Biochemist: The target is a plasmid-related protein, with this sequence: MRKKDHKMALRYDALQDYCDDPARTGDVQVILYAHYWKGFALAVLDGTTEHPVMDDKGRPYRFRTVEMALAELANISYLSDRIIIDRRMWWP

The starting binder is a nanobody, numbered sequentially along its chain: QLQLVESGGGLVQAGGSLRLSCTASGSTIMMGWFRQGPGKEREFVAYISLLFGETYYADSVKGRFTISRDNAKNTLYLQMNSLKSEDTAVYYCAAYGTDLTTTPVWGKGTRVTVSS

Structural biologist: Every structure and outcome here is computed, from an assessment of the predicted interface, rather than measured.

Biochemist: What happens when the binder's threonine 98 goes to glutamate?

Structural biologist: Thr98 has no assignable partners, since the starting design cannot be placed reliably on the target. The mutant ranks worse. It has no dependable placement either, so contacts cannot explain the drop.

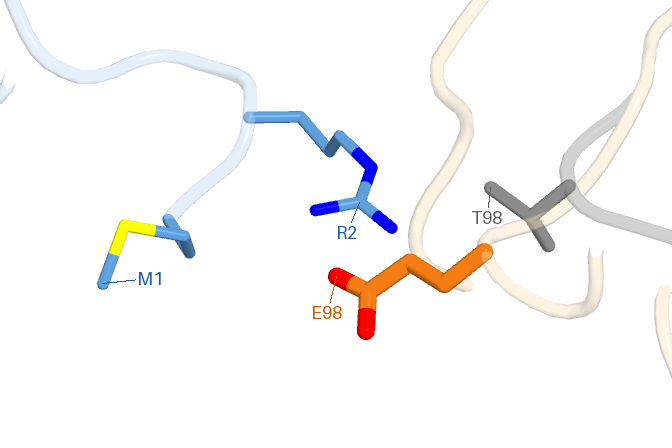
Threonine 98 to glutamate, with the old side chain gray, the new one orange, and target Met1 and Arg2 blue. The close-ups each come from a single predicted structure, whose polar contacts are dashed; the description keeps to bonds found in a majority of the models.

Biochemist: And threonine 98 to proline?

Structural biologist: Against the same unplaced start, the predicted effect is negative. The binding mode stays uncertain, leaving the cause open, and Thr98 remains.

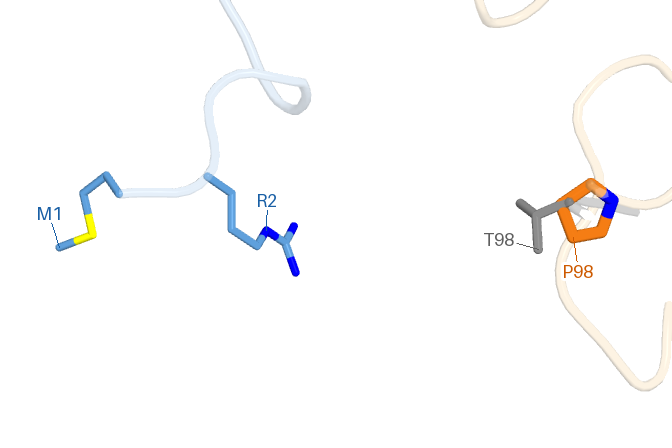
Threonine 98 to proline, with target Met1 and Arg2.

Biochemist: What about methionine 30 to valine, in the first binding loop?

Structural biologist: Met30 likewise has no trustworthy contacts. This mutant ranks higher and becomes the current lead. The nanobody now takes a defined position, with Val30 against target Met89 and Trp91. A compact hydrophobic side chain probably fits there more easily than a long one.

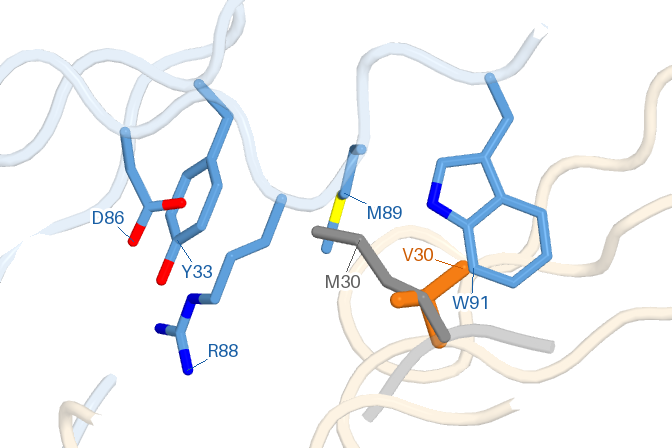
Methionine 30 to valine, with target Tyr33, Arg88, Met89 and Trp91.

Biochemist: How does tyrosine 96 to aspartate fare?

Structural biologist: Tyr96, early in the third binding loop, rests against target Arg88 and Trp91. Predicted affinity falls sharply, and no reliable complex emerges. Aspartate could in principle pair with arginine, but it probably lacks the nonpolar surface this spot needs.

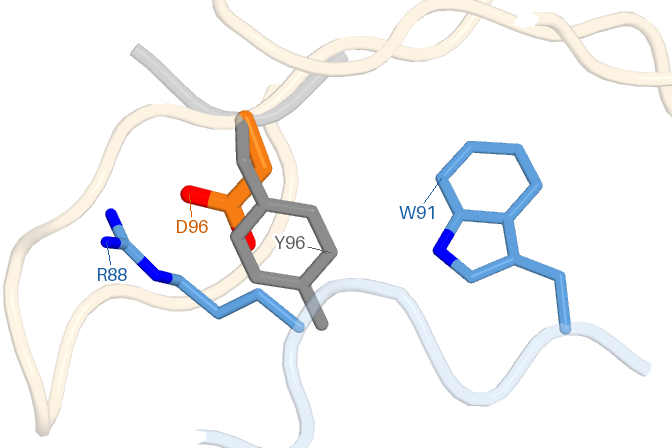
Tyrosine 96 to aspartate, overlaid on the earlier pose, with target Arg88 and Trp91.

Biochemist: Suppose we change valine 30 to tryptophan.

Structural biologist: Val30 touches target Met89 and Trp91. The mutant ranks far lower than the current lead and loses its defined placement. The bulky indole presumably overfills a space that suits valine.

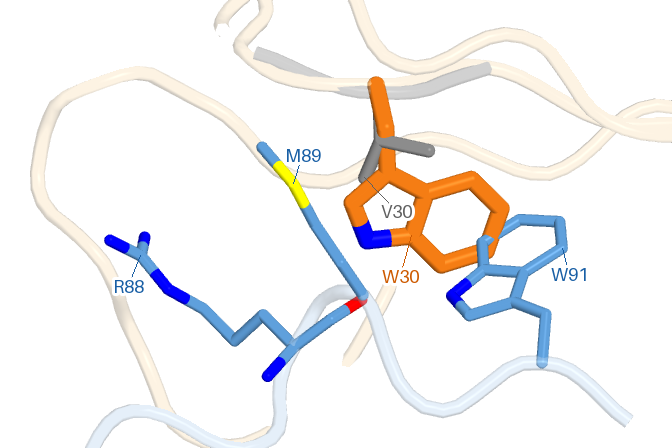
Valine 30 to tryptophan, overlaid on the earlier pose, with target Arg88, Met89 and Trp91.

Biochemist: What does glycine 97 to glutamate do?

Structural biologist: Gly97 hydrogen-bonds through its backbone to target Arg88. The modelled interface deteriorates, and the binder's position becomes uncertain. Glycine may permit a bend in the third loop that glutamate resists.

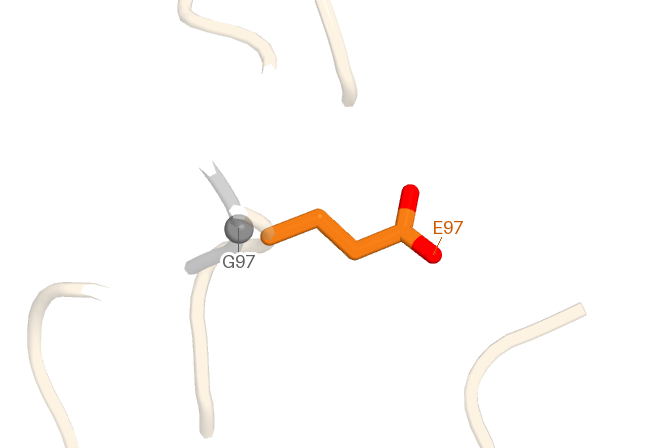
Glycine 97 to glutamate, with no target residue near enough to draw.

Biochemist: And phenylalanine 52 to leucine, in the second binding loop?

Structural biologist: Phe52 nestles among target Tyr33, Ala41, Leu42, Pro52, Pro60 and Met89. The predicted effect is strongly negative, with no convincing bound arrangement. Leucine is hydrophobic too, but probably cannot fill this pocket as a broad, flat ring does.

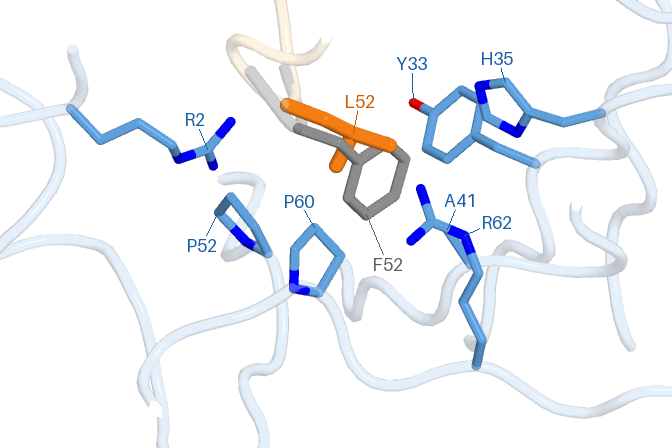
Phenylalanine 52 to leucine, with target Tyr33, His35, Ala41, Pro52 and Pro60.

Biochemist: What about methionine 31 to glycine?

Structural biologist: Met31 only grazes target Trp91. The mutant ranks far worse and cannot be positioned with confidence. So slight a contact does not explain that; glycine may loosen the nanobody's own structure beside Val30.

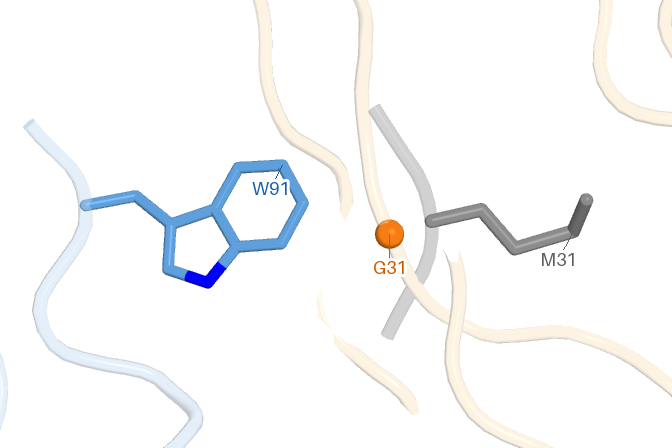
Methionine 31 to glycine, overlaid on the earlier pose, with target Trp91.

Biochemist: How about alanine 94 to tyrosine?

Structural biologist: Ala94, at the base of the third loop, lies against target Trp91. Predicted affinity falls steeply, and the binding mode is unresolved. Alanine's methyl group likely leaves room for the target's indole, which a tyrosine ring would crowd out.

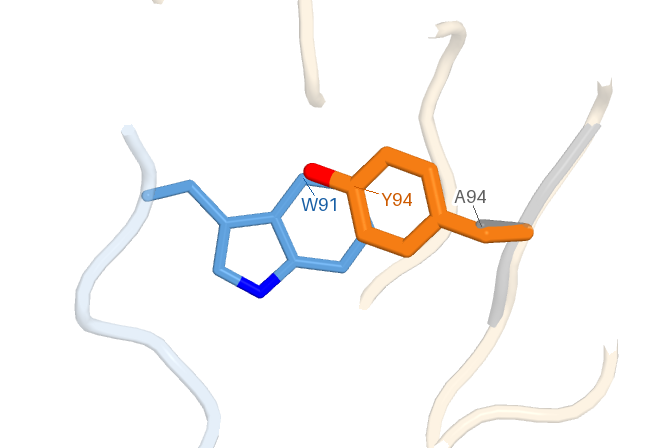
Alanine 94 to tyrosine, overlaid on the earlier pose, with target Trp91.

Biochemist: What follows from glutamate 54 to glutamine?

Structural biologist: Glu54, in the second loop, touches target Pro60 and forms a salt bridge with target Arg62. This mutant ranks much lower, without a dependable complex. Glutamine is nearly the same size but neutral, suggesting that the negative charge is what matters.

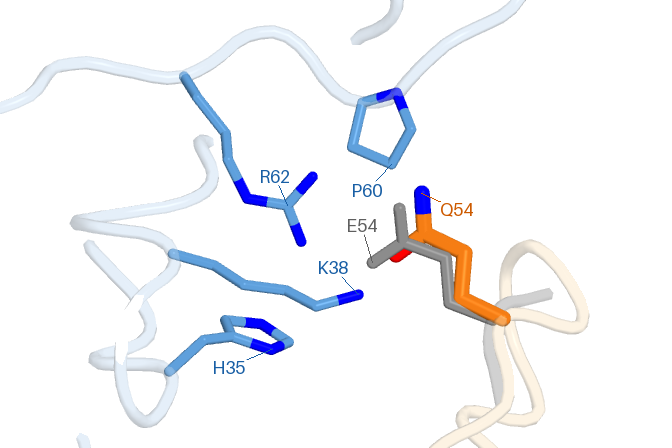
Glutamate 54 to glutamine, overlaid on the earlier pose, with target His35, Lys38, Pro60 and Arg62.

Biochemist: And tyrosine 96 to isoleucine?

Structural biologist: Tyr96 meets target Arg88 and Trp91. The ranking is essentially unchanged, so the current lead keeps tyrosine. Ile96 touches target Arg88 and Met89, and the nanobody shifts. Binder Ile29 trades target Arg88 for Tyr33, while binder Tyr47 gains packing against target His35 and Met89. Binder Val30 loses target Trp91, and binder Phe44 loses target Pro92. The gains and losses seem to cancel.

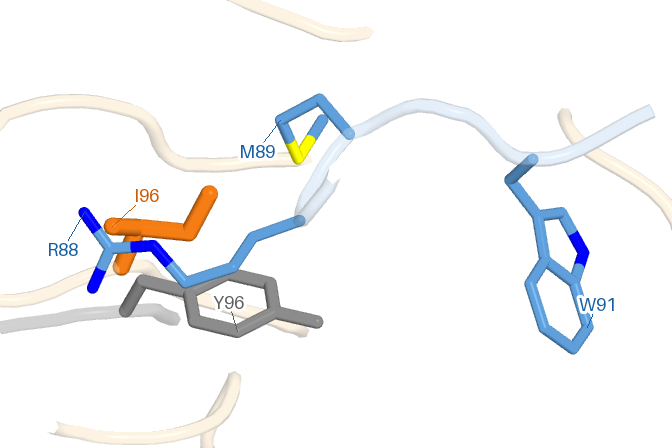
Tyrosine 96 to isoleucine, with target Arg88, Met89 and Trp91.

Biochemist: How does phenylalanine 52 to isoleucine compare?

Structural biologist: Phe52 occupies the pocket that includes target Tyr33, Ala41 and Pro60. The modelled interface deteriorates badly, leaving no credible placement. Together with the leucine result, this suggests that hydrophobicity without the ring's size and shape is insufficient.

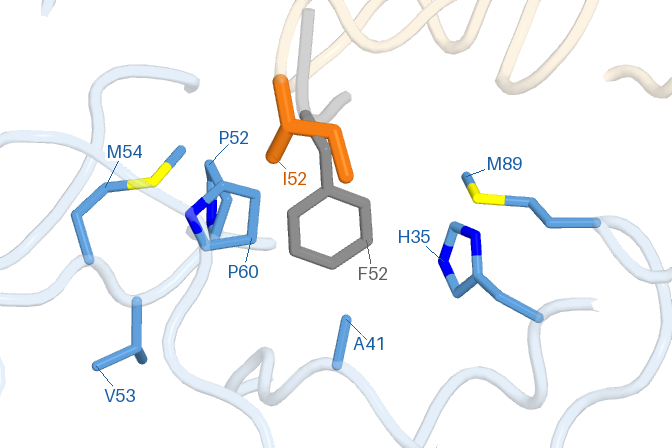
Phenylalanine 52 to isoleucine, overlaid on the earlier pose, with target His35, Ala41, Pro52, Pro60 and Met89.

Biochemist: What about tyrosine 47 to tryptophan?

Structural biologist: Tyr47, just before the second loop, leans on target Trp91. The substitution has a large negative predicted effect, and the binder's orientation becomes unclear. The wider indole may fit poorly, and it also lacks tyrosine's hydrogen-bonding hydroxyl.

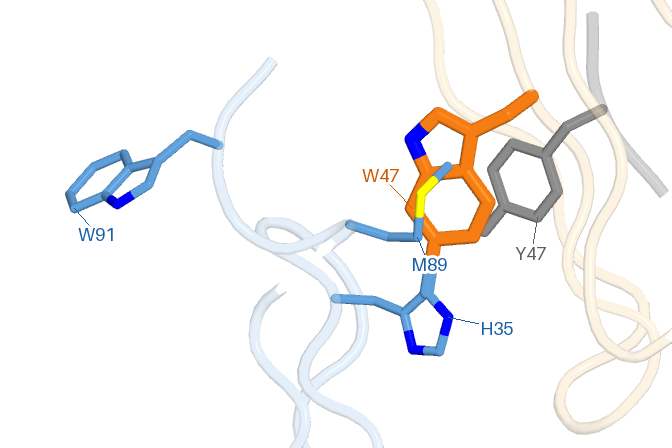
Tyrosine 47 to tryptophan, with target His35, Met89 and Trp91.

Biochemist: And threonine 102 to serine, in the third loop?

Structural biologist: Thr102 makes no consistent contact with the target. Predicted affinity rises, and Ser102 joins Val30 in the current lead. The serine hydrogen-bonds to target Arg88. Both side chains carry a hydroxyl, so dropping the methyl group may free the residue to turn toward the arginine.

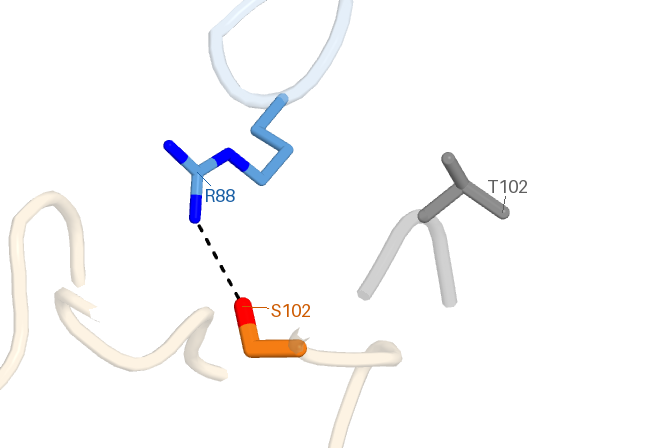
Threonine 102 to serine, with the old binder overlaid on the new pose beside target Arg88.

Biochemist: What happens with tyrosine 96 to tryptophan?

Structural biologist: Tyr96 still contacts target Arg88 and Trp91. The mutant ranks far worse than the current lead, and its position cannot be trusted. Since isoleucine is tolerated and aspartate is not, the site seems to want nonpolar surface within a size limit.

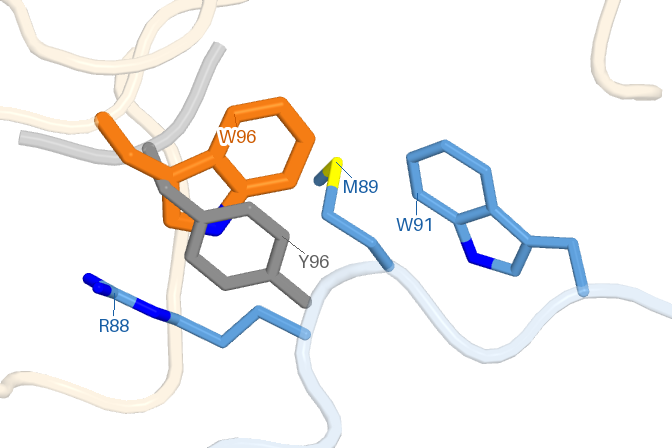
Tyrosine 96 to tryptophan, with target Arg88, Met89 and Trp91.

Biochemist: What about proline 104 to leucine?

Structural biologist: Pro104, near the end of the third loop, has no regular partner on the target. The modelled interface improves greatly, and the current lead takes on Leu104. The leucine presses against target Trp91, probably covering more of its ring than proline can. Elsewhere, binder Tyr56 gains contact with target His35, while binder Tyr47 loses a hydrogen bond to that histidine.

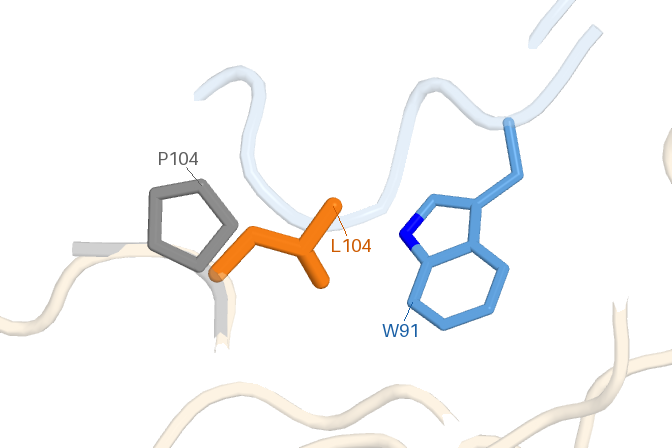
Proline 104 to leucine, with target Trp91.

Biochemist: And serine 102 to arginine?

Structural biologist: Ser102 holds a hydrogen bond to target Arg88. The mutant ranks lower, so serine stays. Arg102 finds no lasting target contact. The lost bond is a likely cause, perhaps compounded by repulsion between the positive charges.

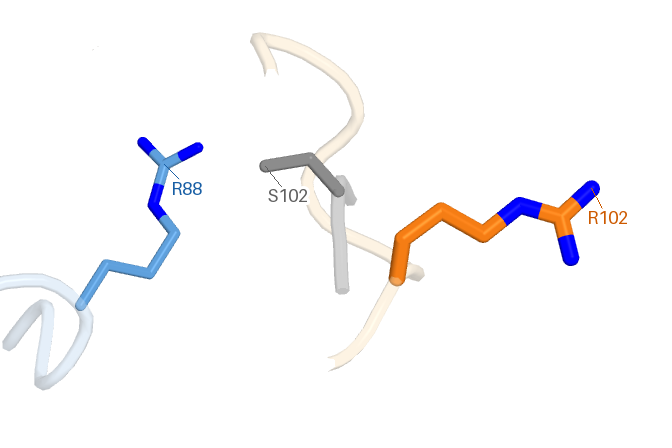
Serine 102 to arginine, with target Arg88.

Biochemist: Which design ranks highest overall?

Structural biologist: The one combining methionine 30 to valine, threonine 102 to serine and proline 104 to leucine. It ranks far better than the start, though confidence in its predicted interface is only moderate. Its sequence is: QLQLVESGGGLVQAGGSLRLSCTASGSTIVMGWFRQGPGKEREFVAYISLLFGETYYADSVKGRFTISRDNAKNTLYLQMNSLKSEDTAVYYCAAYGTDLTSTLVWGKGTRVTVSS

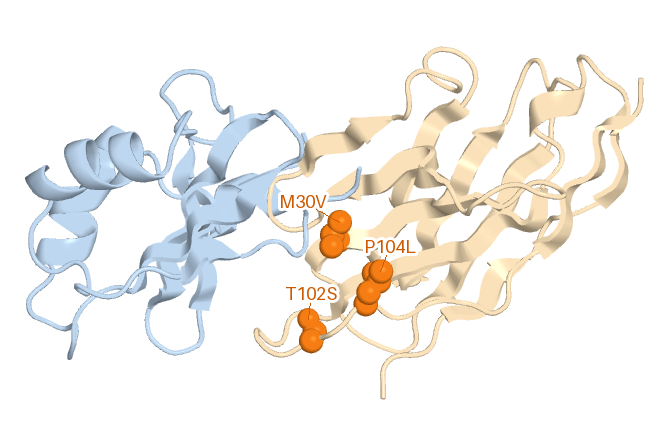
The whole final complex, with the target pale blue, the binder pale orange, and the substituted Val30, Ser102 and Leu104 side chains as orange spheres.

Biochemist: So what does this target want from a binder?

Structural biologist: The predictions favor a close hydrophobic fit around target Met89 and Trp91. Binder Val30 touches both, while binder Phe34, Phe44, Tyr47, Ala94, Tyr96 and Leu104 surround the tryptophan. Binder Tyr47 also hydrogen-bonds to the backbone of target Met89. Compact side chains suit binder positions 30 and 94, leucine suits 104, and 96 accepts tyrosine or isoleucine.

They also favor phenylalanine at binder position 52, in the pocket containing target Tyr33 and Pro60, and polar partners for the target's arginines. Target Arg62 takes a salt bridge from binder Glu54 and a hydrogen bond from binder Tyr56. Target Arg88 hydrogen-bonds to binder Ser102 and to the backbone of binder Gly97 and Asp99.

On the binder, the predictions argue against tryptophan at 30, 47 or 96, tyrosine at 94, and leucine or isoleucine at 52. They also disfavor removing the charge at 54, adding acidic residues at 96 through 98, and placing glycine at 31, proline at 98 or arginine at 102.